# Nanobody substitutions at the interface with MutT

The target was DNA mismatch repair protein MutT.

Target sequence: MVTERRRAARVLLLDGEDRLLLLRGTDPATPGVDWWITPGGGLEPGESTGEAALRELAEETGLREIELGPVVAYDTVAFSFQGRRYEQEQCFHLARVLGAGAGVEPVVGSGLGYGTGSGAGSGFGTGSGFGTGPGFGTGSDSPGGADEPEEHALLLTAKWWTVRELMATRETVYPSGLGEFLEQLLTDGPPVLPVRLSGGV

Starting nanobody, numbered sequentially along the chain: EVQLVESGGGLVQPGRSLTLSCAASGFTVSYSIMGWYRQAPGKQRELVAAIFGSSTDYADSVKGRFTISRDNAKNSIYLQMNSLRPEDTALYYCARIILTVSGESVVWGQGTQVTVSS

Modelled complex:
Amino acid sequence: MVTERRRAARVLLLDGEDRLLLLRGTDPATPGVDWWITPGGGLEPGESTGEAALRELAEETGLREIELGPVVAYDTVAFSFQGRRYEQEQCFHLARVLGAGAGVEPVVGSGLGYGTGSGAGSGFGTGSGFGTGPGFGTGSDSPGGADEPEEHALLLTAKWWTVRELMATRETVYPSGLGEFLEQLLTDGPPVLPVRLSGGV
Amino acid sequence: EVQLVESGGGLVQPGRSLTLSCAASGFTVSYSIMGWYRQAPGKQRELVAAIFGSSTDYADSVKGRFTISRDNAKNSIYLQMNSLRPEDTALYYCARIILTVSGESVVWGQGTQVTVSS
């Protein structure tokens, strides 16, 4: 079995009420099985983790008035999707909705035009790199026809979760331990160094 | 209201050291990209140093001489400037750097003057 290796950037997006945005996803190959996951996805060639985090968030939710924060966690996950096996290194950027004293309602995924963003501006600051290297080139990323992030097309809904809800839920949430991590982050602030979380189930 | 208040500027001799401070209010510095910019007379404002989570970055002209740091309890950032040179003479600004999908914007402090002269 060949395992494809990927890098991804995820977003721990908090609103003004310290609720976390999660997206409900499903896999067409296993109908009826769904889960909650942070916004995010794979890095494109030359892309920093921060650029990928903001791009994926905008594509998946339509939320654009989002201040990018630091990487606070990372993990390695292994999964199968649409018959392919993956091993993915991912980092979690903290982020906050700009100007919101109250929660901002994301556009429900059914109305989003995935892949239609021609983003302006990229990179951190004025030409200096901020703690994230350039993206990595993959020697095998030859142009495929219509290949693109189908994972985004499988997102069903979005919800703002409180820490209490995350700690109590029986629904599948990735990564495991997210409620405990968020509680500690909200109490103590971002860790001095990013924390390794548990991988997916 | 977001405010950034710089202090610690002054007149110093070449080769000496100076520490700039920036007290922030209206937001939490540890959640943000923070930086120091400087503007010399007749020149454009340039990024000197930035801090973002556990990462820092510096302009080539100050690497090894300047150090940015953050104190989360005081909601403040600092710039330690060692081995100062006359070309470091500038108005130094504390900055909150806001990156969104639409691009970068910067919230500026008022600036503190650093003059390196004998």

All structures and changes in binding were predicted by a computational model, and none was measured.

## CDR2 and CDR3 of the binder

The F52M substitution in CDR2 improved predicted binding. The starting nanobody could not be placed reliably on the target, whereas the mutant adopted a defined pose with M52 against target strand residues G69 and P70. A flexible methionine may have fitted this glycine–proline surface more easily than a rigid ring. This mutant became the baseline.

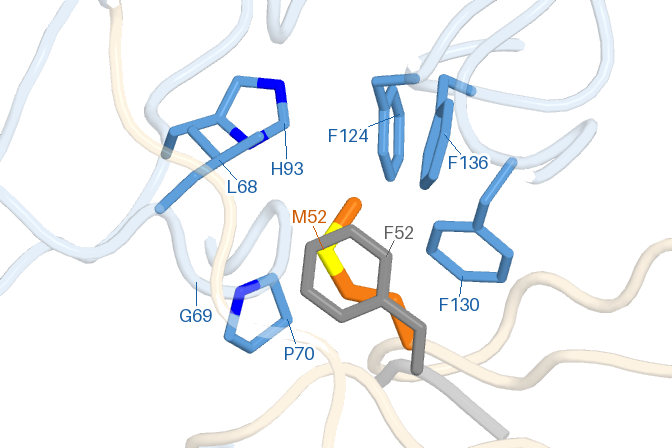
F52M near target G69, P70 and F130, with the old side chain in gray, the new one in orange and target residues in blue. Only one of the repeated predictions is pictured each time, with dashes for its possible hydrogen bonds; only those that persist from model to model count as bonds in the text.

E104S, in CDR3, left predicted binding essentially unchanged. Neither glutamate nor serine made a persistent target contact, suggesting that the charge contributed little. The pose shifted and binder T100 lost its packing against target I66, at no evident cost. The baseline kept E104.

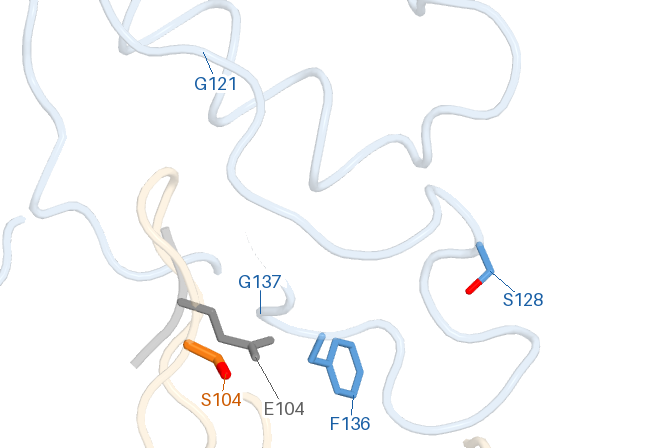
E104S with target G121, S128, F136 and G137.

## CDR1 and the neighbouring CDR2 loop

The CDR1 substitution Y31V was expected to reduce affinity sharply. Tyrosine had rested against target L94 and P190, but the valine mutant had no reliable binding pose. The short, branched side chain probably could not span these nonpolar residues as the ring had. Y31 was retained.

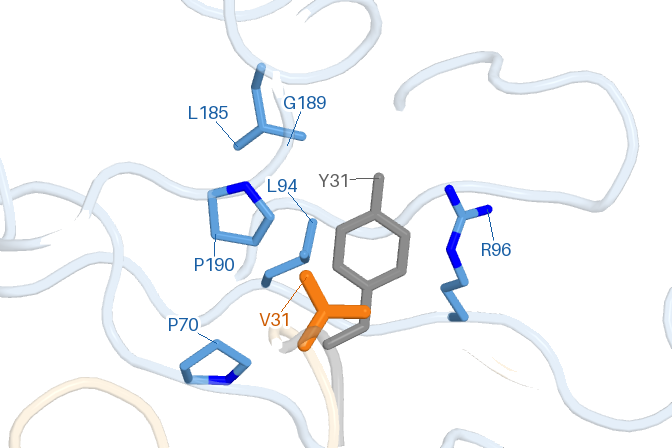
Y31V superimposed on the baseline pose, beside target L94, R96 and P190.

With Y31F, predicted binding stayed about the same. Phenylalanine preserved the contacts with target L94 and P190 and also met target R96, while binder T100 lost its packing against target I66. The ring therefore appeared to matter more than the tyrosine hydroxyl. The substitution was not carried forward.

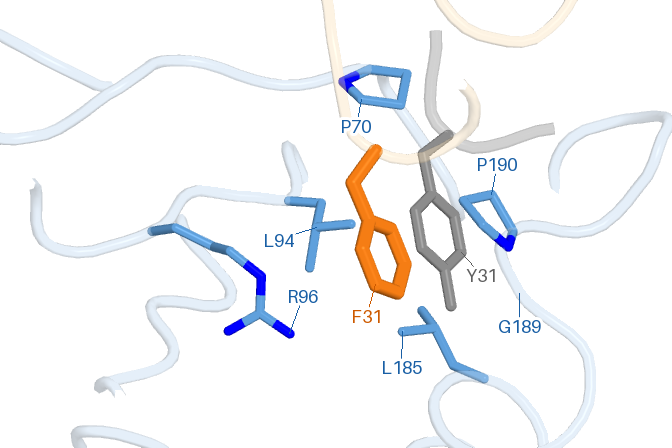
Y31F beside target L94, R96 and P190.

Predicted binding fell steeply with G53T in CDR2. Glycine had only grazed target P70, and with threonine the nanobody could no longer be positioned with confidence. There may have been too little room for a branched side chain, or the loop may have needed a backbone conformation accessible to glycine. G53 stayed in the baseline.

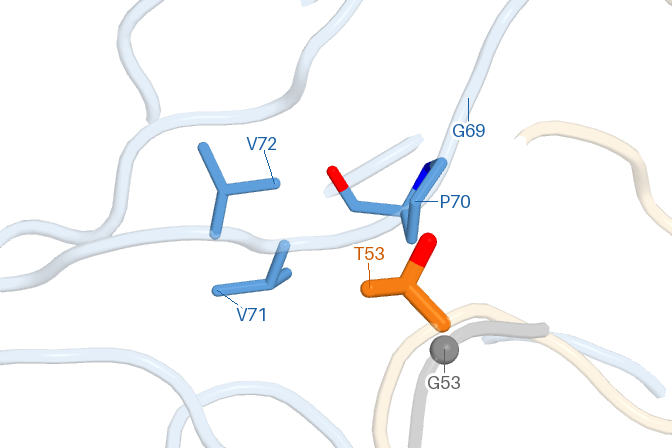
G53T overlaid on the baseline pose, near target G69, P70, V71 and V72.

I33M, in CDR1, was expected to enhance affinity. Isoleucine had made marginal contact with target L68, whereas methionine lay against F130 in a target loop. Its longer, unbranched chain and polarizable sulfur plausibly suited the aromatic ring. Elsewhere, binder S32 gained a hydrogen bond to target E67, and binder T100 lost its packing against target I66. I33M joined F52M in the baseline.

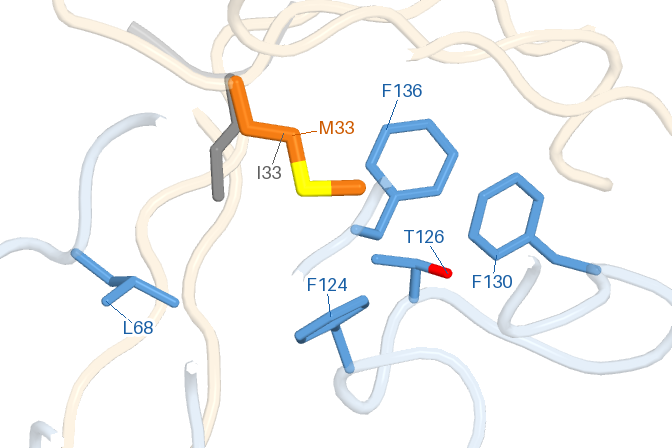
I33M with target L68, F124 and F130.

Y31W improved predicted binding. In this baseline, tyrosine contacted target L94, R96 and P190. Tryptophan kept those partners and also reached target L14 in a strand and L185 and L186 in a helix. The larger indole probably filled this mostly hydrophobic site more completely, outweighing the loss of the hydrogen bond from binder S32 to target E67 as the pose shifted. The baseline now carried Y31W, I33M and F52M.

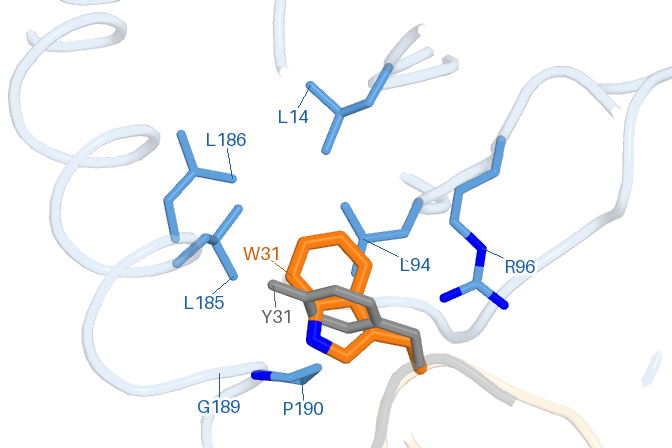
Y31W among target L14, L94, R96, L185, L186 and P190.

## The CDR3 contact and the target loop at F124 and F130

The CDR3 substitution T100L greatly reduced predicted binding. Both side chains only brushed target L54, R64, I66 and L98, so the added hydrophobic bulk brought no firmer packing. The adjacent binder residue L99 lost its backbone hydrogen bond to the backbone of target L68, although binder S32 regained its bond to target E67. Leucine may have displaced the CDR3 main chain from the target strand. T100 was kept.

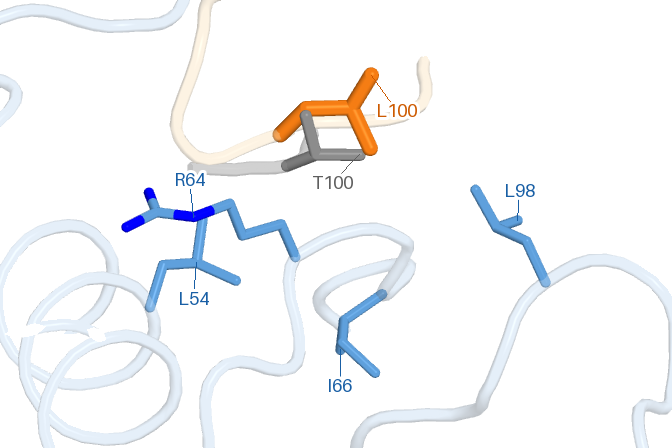
T100L near target L54, R64, I66 and L98.

M33N was expected to reduce affinity. Asparagine still lay against target F130, and binder framework residue L47 gained contact with target S128. A short, polar amide was probably a poorer partner for the phenyl ring than methionine, even though the contact persisted. The baseline retained M33.

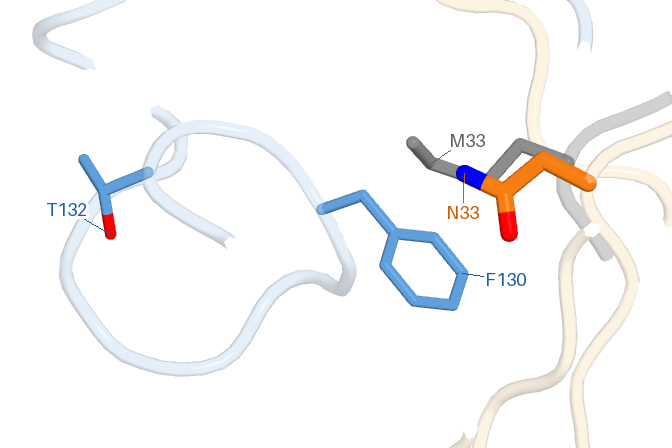
M33N beside target F130 and T132.

Y58F, in CDR2, made no appreciable difference to predicted binding. Either ring made only glancing contact with target F124, consistent with a peripheral position where the hydroxyl had little role. The baseline was left as it was.

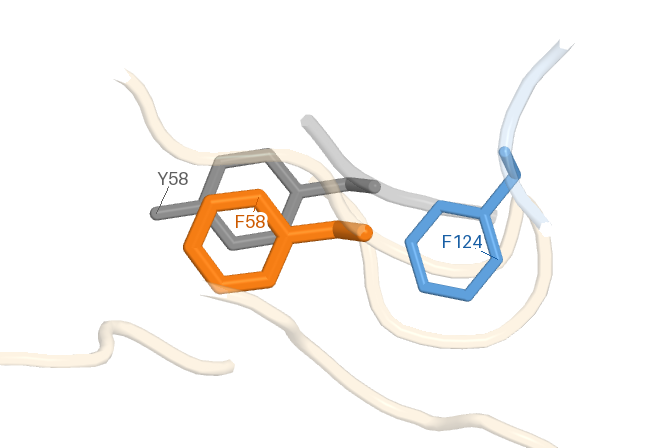
Y58F next to target F124.

## Core and rim of the interface

Predicted binding was greatly reduced by W31L. Leucine held on to target L94 and P190 but gave up L14, R96, L185 and L186. The pose also shifted, and binder M52 lost its packing against target F130. Together with the valine mutant, this suggested that hydrophobicity alone was insufficient and that the site favored a broad aromatic surface. W31 was retained.

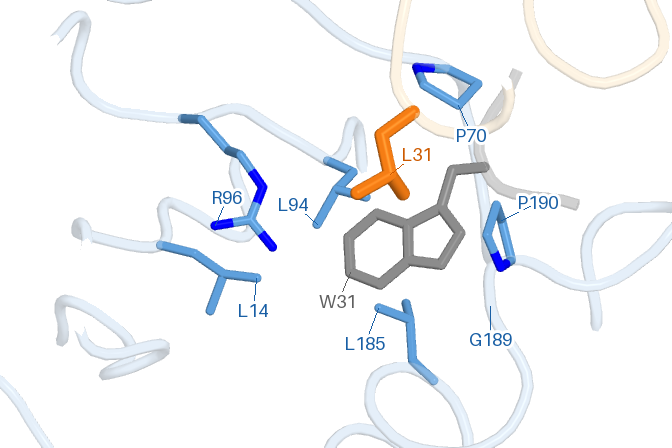
W31L among target L14, L94, R96, L185 and P190.

The M52D mutant was expected to have much lower affinity. Methionine had bridged target G69, P70 and F130, whereas aspartate reached only P70. Besides losing packing, the substitution put a carboxylate against a nonpolar surface, where shedding its bound water would probably be costly. M52 remained in the baseline.

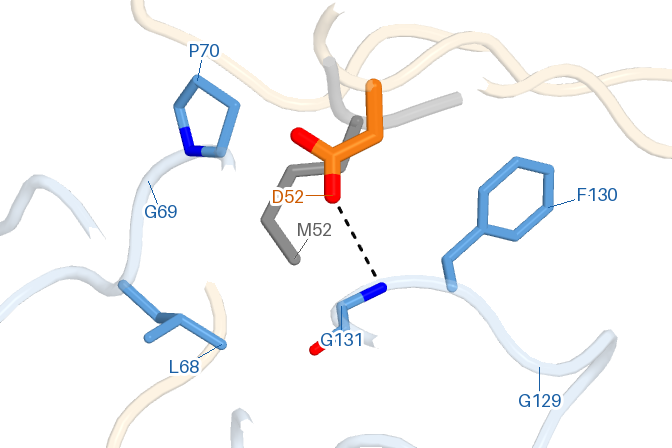
M52D near target G69, P70 and F130.

E104D reduced predicted binding. Glutamate had no consistent target partner, and aspartate made only a faint contact with target T126. These contacts did not explain the decline, particularly as serine had been tolerated here in an earlier baseline. The substitution was not adopted.

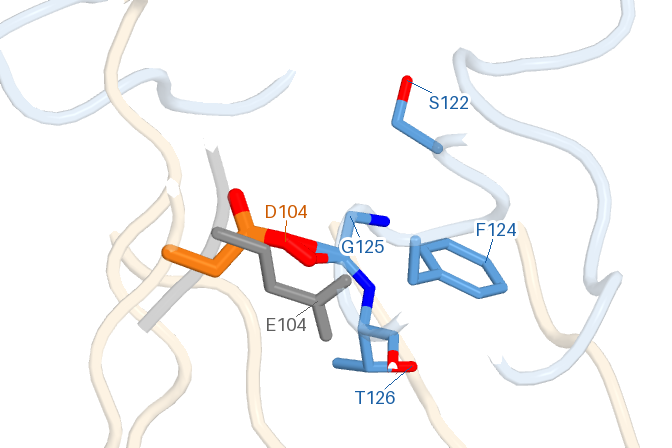
E104D with target S122, F124, G125 and T126.

After D57E in CDR2, predicted binding was about level with the baseline. Aspartate had sat against target F124, S128 and F130, while glutamate only skimmed target G131, T132 and P134. The pose shifted and binder M52 gained packing against target L68, which may have offset the loss. D57 was kept.

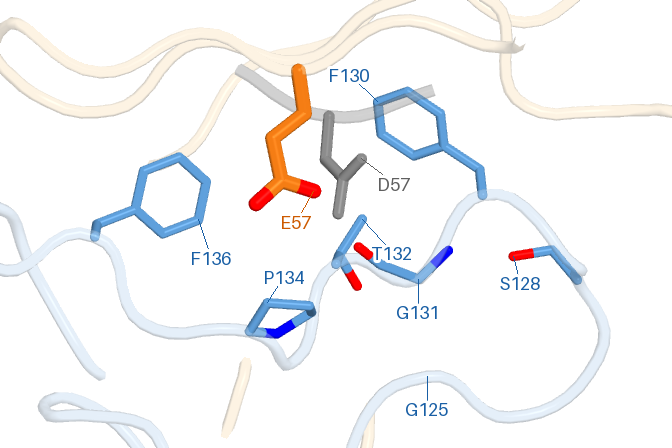
D57E alongside target S128, F130, G131, T132 and P134.

W31F was expected to reduce affinity. Phenylalanine maintained contact with target L94, R96 and P190 but lost L14, L185 and L186. The penalty was smaller than for leucine, consistent with a single ring covering part of a site that the indole occupied more fully. The baseline kept W31.

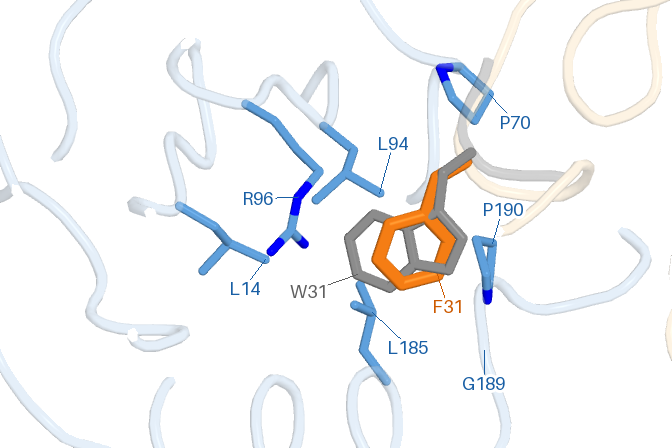
W31F among target L14, L94, R96, L185 and P190.

## The whole interface

The best design overall combined Y31W, I33M and F52M. Its interface was modelled with confidence, and its predicted binding was greatly improved over that of the starting nanobody.

Final sequence: EVQLVESGGGLVQPGRSLTLSCAASGFTVSWSMMGWYRQAPGKQRELVAAIMGSSTDYADSVKGRFTISRDNAKNSIYLQMNSLRPEDTALYYCARIILTVSGESVVWGQGTQVTVSS

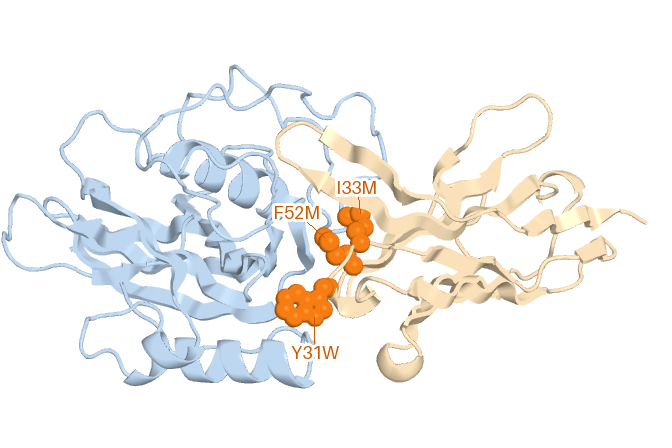
The final complex, with the target in pale blue, the binder in pale orange and the side chains introduced by Y31W, I33M and F52M as orange spheres.

The predictions favored a large aromatic side chain at binder position 31, facing target L14, L94, R96, L185, L186 and P190. Tryptophan ranked highest, tyrosine and phenylalanine were intermediate, and valine and leucine fared poorly. At binder positions 33 and 52, they favored long, flexible, nonpolar side chains: both methionines met target F130, and M52 also covered target G69 and P70. Isoleucine or asparagine at 33 and phenylalanine or aspartate at 52 were disfavored.

CDR3 supplied a backbone hydrogen bond from binder L99 to target L68 and a salt bridge from binder R96 to target E67. Binder I98 lay against target E67 and L98, and binder V101 against target L54, A58 and R64. These binder residues were not varied, so their side-chain preferences remained untested.

The predictions argued against added bulk at binder G53 and T100, where the larger residues tried were strongly disfavored. Binder positions 57, 58 and 104 offered no gain: D57E, Y58F and E104S were neutral, and E104D reduced predicted binding. Overall, the favored binder filled the hydrophobic site with an indole, set methionines against target F130, and preserved the backbone pairing of CDR3 with the target strand.